# Fitting an antibody to a glucosidase surface

How do you cover a greasy patch of protein without stranding the polar groups around it? Our site, on glucan 1,6-alpha-glucosidase from Lacticaseibacillus paracasei subsp. paracasei, poses that problem. Its helices and strands mix hydrophobic side chains with amides and charges, which need new partners when water leaves. Every judgment of binding here comes from assessing predicted structures, so neither structures nor outcomes are measured.

Here is the target: MNVEAALAAPESVFYTYQQLIALRHEHDIVVHGAFTLLATVPGVMAYYRTLGTARWLVVANLTATIQPFHLPAPLKQVLITNLPGTPGETLAPYQTFAAVID

And here is our starting antibody Fv: VH: EVHLVESGGALVKPGGSLKLSCAASGFTSIILGMSWVRQTPDKRLEWVATILFDGISTYYPDSVKGQFTISRDNAKNTLYLQMSSLKSEDTAMYYCSIDDLFSDTYWGQGTSVTVSS VL: DVLMTQTPLSLPVSLGDQASISCKSSQSLLLNGSVSLLEWYLQKPGQSPKLLVYKASNRYSGVPDRFSGSGSGTDFTLKISRVEAEDLGTYYCFQLTHLPLAFGGGTKLEIK

Numbering runs sequentially along each chain. Antibody residues carry VH or VL, and all others are the target's. At the outset, VH reaches from F14 and Y17 on a helix to M45 and Y47 on a strand, while VL lies along Y15, Q18 and A22.

## Step 1

We begin with VH I30N, VH S57Y, VH Y59V and VL N32D, which together rank worse than the start. The original residues touch M45, Y47, V13, F14 and Y15. The variant cannot be placed reliably, so lost hydrophobic packing is only a guess. The start remains our working design.

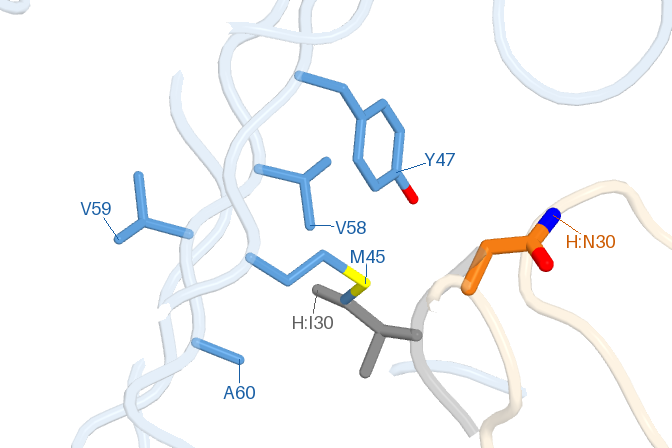
VH I30N near M45, Y47 and A60, with the old side chain gray, the new one orange and target residues blue. The close-ups each come from a single predicted structure, whose polar contacts are dashed; the text goes by what most predictions agree on, which may be fewer bonds.

## Step 2

With VH I30P and VL Y54F, the predicted effect is neutral. Proline keeps M45 but trades Y47 and A60 for F35, while the VL ring leaves H25 and just grazes R24. The exchanges seem to balance, and we keep neither edit.

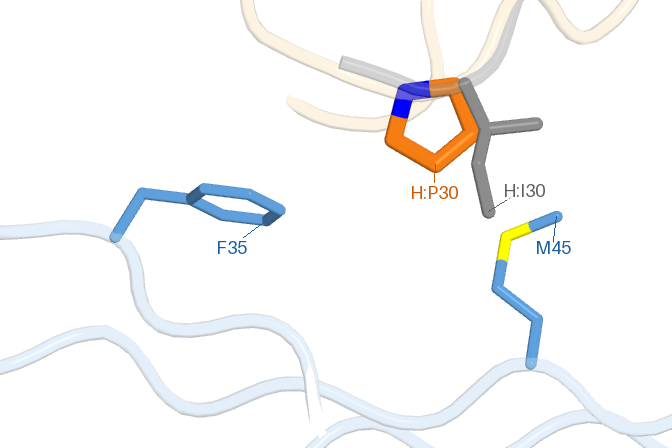
VH I30P beside F35 and M45, with the old binder overlaid on the new pose.

## Step 3

Next, VH F53S, VH Y59W, VH F102P and VL L96V are computed to be strongly unfavorable together. Beforehand, VH F102 rests against F35 and R49. Proline removes that aromatic ring and restricts the backbone, but with the new pose uncertain, we cannot single it out.

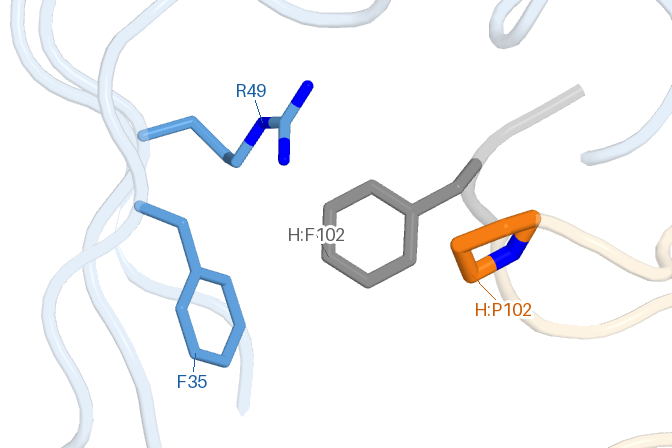
VH F102P near F35 and R49, with the variant overlaid on the earlier pose.

## Step 4

Pair VH S57I with VL N32W, and the design ranks far worse. The serine originally touches V13, and the asparagine hydrogen-bonds to Y15. Bulkier replacements may crowd the helix, though we have no dependable pose to check.

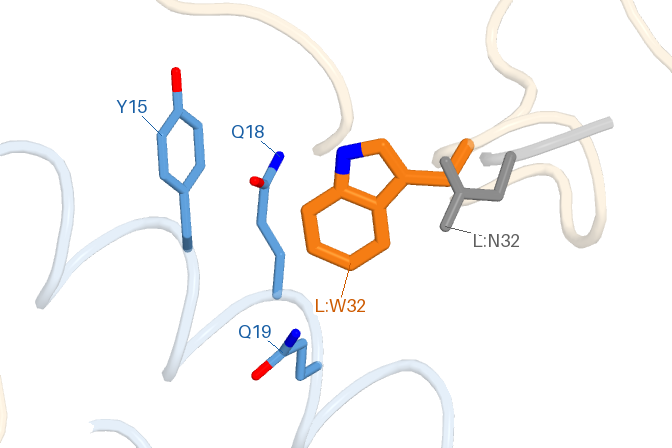
VL N32W with Y15, Q18 and Q19.

## Step 5

For VH F53L plus VL V35R, the predicted effect is negative. The phenylalanine only brushes L20 and Y94, and the valine has no lasting partner. Those sparse contacts and an unresolved new pose leave the result unexplained.

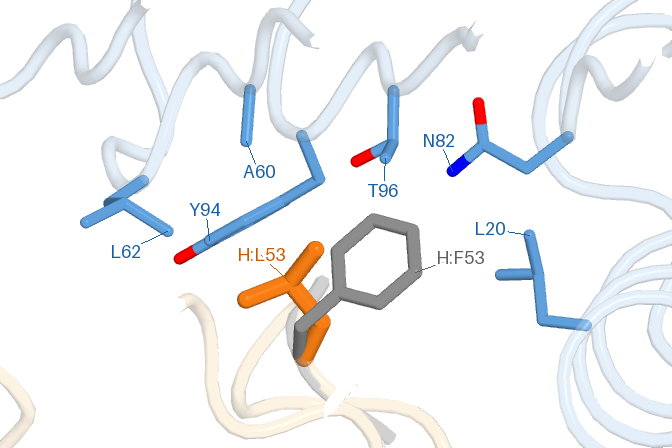
VH F53L near L20, L62 and Y94.

## Step 6

The combination of VH S29K, VH L32R, VL L31F and VL L99G ranks worse. It puts a charge where VH L32 meets Y17 and L20, and removes the VL L99 side chain from F14. Either could cost packing, but the variant's placement is unsure. Our working design is still the start.

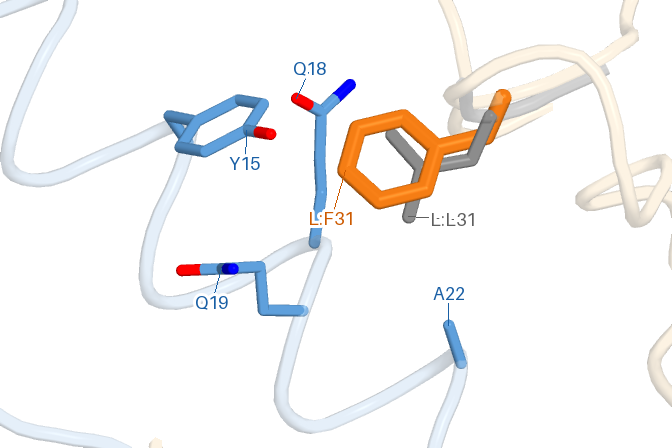
VL L31F beside Y15, Q18, Q19 and A22.

## Step 7

Now take VH S29G with VL S61T, a pair computed to be strongly favorable. Where VL S61 has no stable contact, threonine hydrogen-bonds to E26 and nestles against it. The glycine, like the serine before it, only skims the strands. Elsewhere, VH F102 gains A98. The E26 contact is a plausible cause, but glycine may also help its loop settle. Both edits enter the working design.

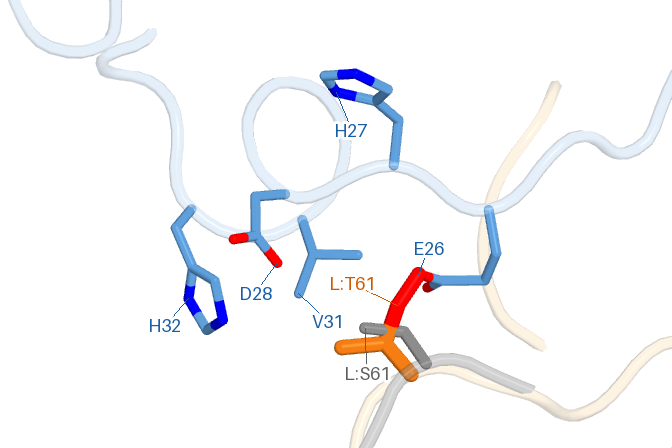
VL S61T near E26 and V31, with the old binder overlaid on the new pose.

## Step 8

On its own, VH T105D ranks far worse. The threonine hydrogen-bonds to R24, so you might expect aspartate to form a salt bridge. Instead it holds no steady contact, and R24 pairs with VH D99. VH T28 also loses its hydrogen bonding to R49. A neutral hydroxyl apparently suits this spot better, so threonine stays.

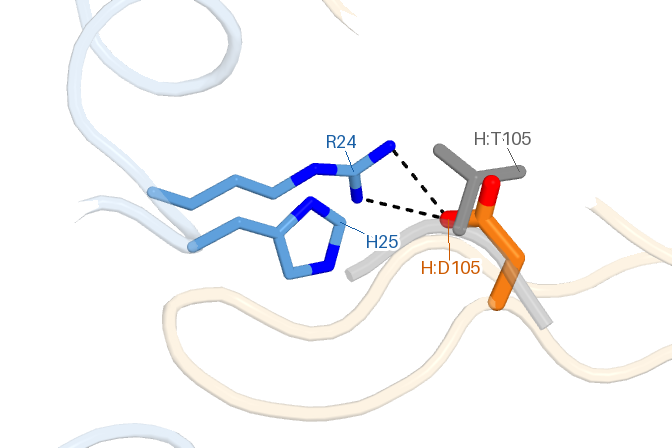
VH T105D with R24 and H25.

## Step 9

The predicted effect of VL T97N is positive. Old and new residues both hydrogen-bond to Q18 through their backbone, so the benefit is probably indirect: VL L96 now reaches I21, and VL L101 regains F14, a contact lost in step 7. We carry this edit forward.

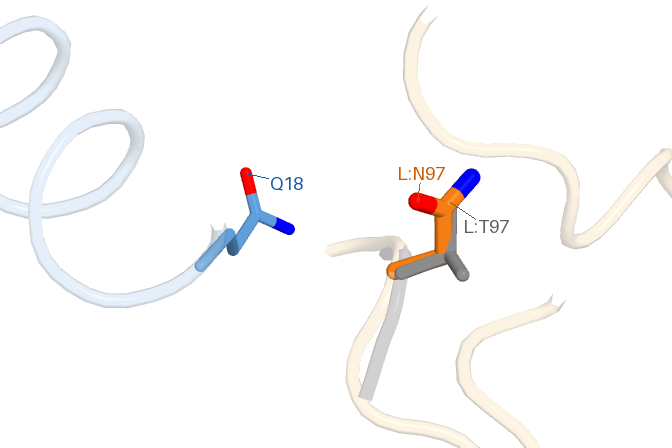
VL T97N beside Q18.

## Step 10

Together, VH I56S and VH Y59F are computed to be highly unfavorable. Phenylalanine still lies against P10 and F14, but lacks the hydroxyl that bonds tyrosine to their backbone. Neither residue at VH 56 steadily touches the target. Blaming the hydroxyl is tempting, yet this step cannot separate the edits. We set the pair aside.

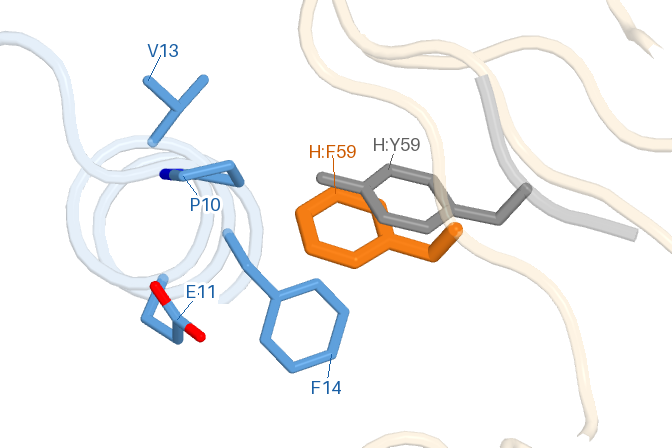
VH Y59F near P10, V13 and F14.

## Step 11

With VH T28W, VH L32F, VH D100G and VL L96R, the design ranks much worse. Tryptophan keeps F35 but gives up threonine's hydrogen bonding to R49, and VH 32 loses I21. The arginine drops the backbone bond to Q18 and sits near R24, where like charges may repel. Any of these could contribute, and none is kept.

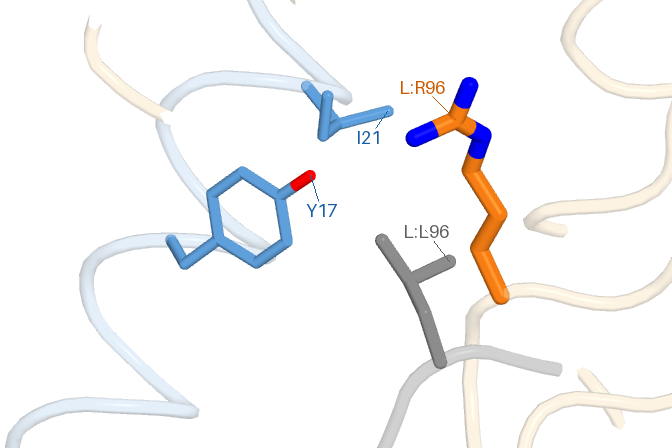
VL L96R with Y17 and I21.

## Step 12

Combining VH G33A with VH Y59F has a large negative predicted effect. Alanine presses more closely on Y17 than glycine does, but the tyrosine's hydrogen bonds vanish, and VH T28 lets go of F35 and R49. Perhaps the added methyl shifts that loop. The working design stands.

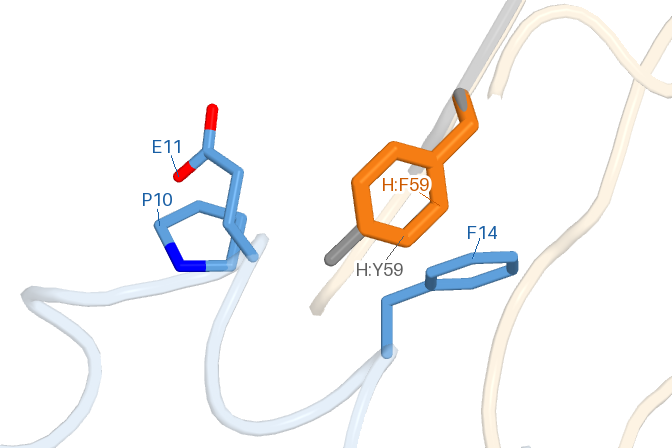
VH Y59F near P10, E11 and F14, with the old binder overlaid on the new pose.

## Step 13

The set VH F102Q, VH S103R, VL Y54F and VL T61I ranks far worse. By now, VH F102 sits among L23, V58, I80 and A98, whereas glutamine lies against F35. VH 103 loses its backbone bond to R24, and both VL positions lose their hydrogen bonds to E26. Lost packing and lost polar pairing probably both matter, and we discard the set.

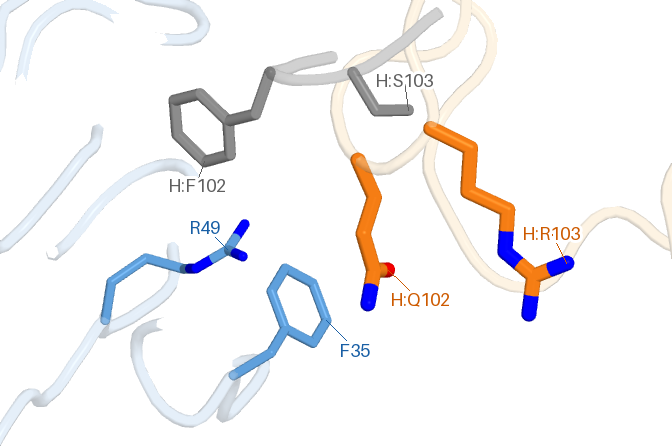
VH F102Q and VH S103R near F35 and R49, with the old binder overlaid on the new pose.

## Step 14

Taken alone, VH I56S is computed to be strongly unfavorable, so the working design is unchanged. Neither side chain holds on to the target, and a backbone bond to R24 merely moves from VH S103 to VH D104. The contacts do not explain the drop, but this edit alone could account for step 10.

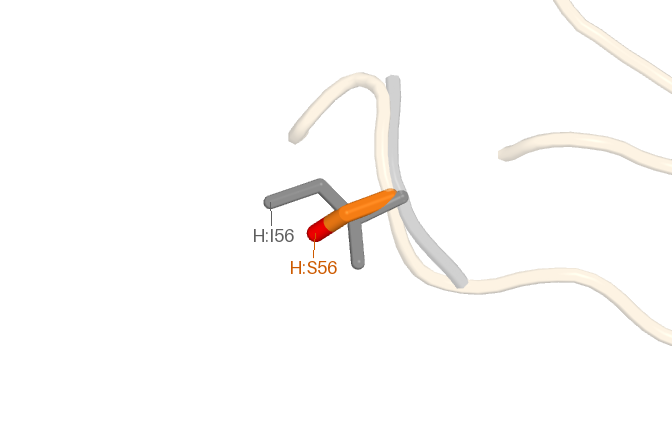
VH I56S, with no target residue close enough to draw.

## Step 15

Now combine VH I56S, VH Y59F, VH D100L and VL L101F, and the design ranks better. VH 59 again keeps its packing without its hydrogen bonds. Leucine at VH 100 gives up a faint touch on R24, and the new VL ring takes over leucine's contact with F14. Elsewhere, VH D54 gains V13, VH S57 gains P10 and VH L101 gains L20.

Compare step 10: adding VH D100L and VL L101F reverses the outcome, perhaps through snugger packing, though we cannot divide the credit. All four edits are kept.

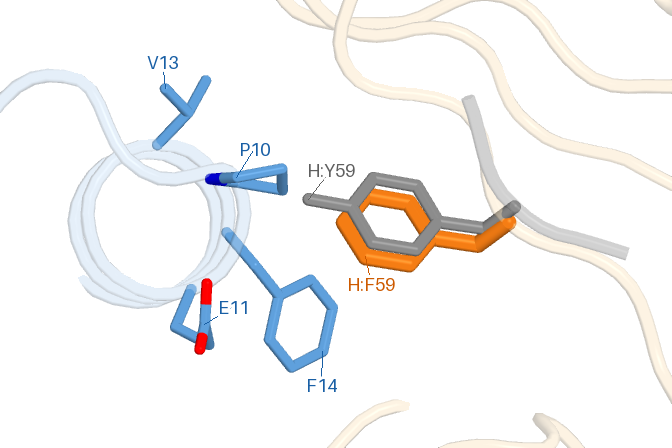
VH Y59F with P10, E11, V13 and F14.

## What this target asks of a binder

The best design overall ranks far better than the start, and carries VH S29G, VH I56S, VH Y59F, VH D100L, VL S61T, VL T97N and VL L101F.

Here is its sequence: VH: EVHLVESGGALVKPGGSLKLSCAASGFTGIILGMSWVRQTPDKRLEWVATILFDGSSTFYPDSVKGQFTISRDNAKNTLYLQMSSLKSEDTAMYYCSIDLLFSDTYWGQGTSVTVSS VL: DVLMTQTPLSLPVSLGDQASISCKSSQSLLLNGSVSLLEWYLQKPGQSPKLLVYKASNRYTGVPDRFSGSGSGTDFTLKISRVEAEDLGTYYCFQLNHLPFAFGGGTKLEIK

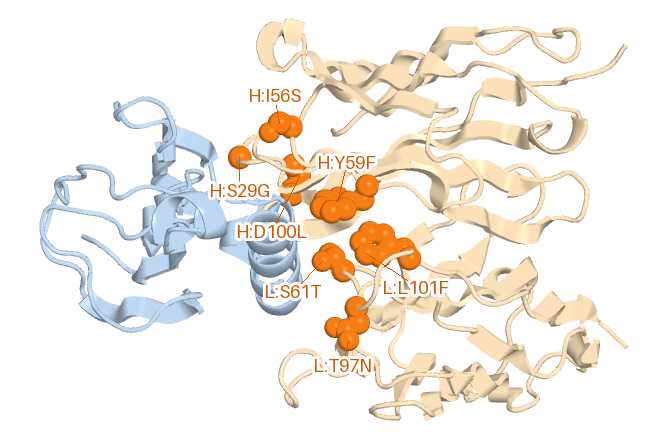
The final complex, with the target pale blue, the binder pale orange and side chains that differ from the start as orange spheres.

So, back to our greasy patch. The predictions favor hydrophobic cover for the helix from P10 to I21, supplied by VH L32, VH L52, VH F53, VH F59, VL L99 and VL F101. They also favor designs with an aromatic VH F102 tucked among L23, V58, I80 and A98.

Around that cover, the favored models give polar groups partners. Threonines at VH 28, VH 105 and VL 61 meet R49, R24 and E26, respectively. Acidic VH D99 and VL E39 pair with R24, VL N32 bonds to Y15, and the backbone at VL 96 and VL 97 holds Q18, with asparagine preferred to threonine at VL 97.

The predictions argue against aspartate at VH 105, and against serine at VH 56 on its own. Less certainly, because those edits come in groups, they disfavor a positive charge beside R24 and losing the ring at VH 102. And they favor judging edits in context, since one that ranks far worse alone can belong to the best-ranked combination.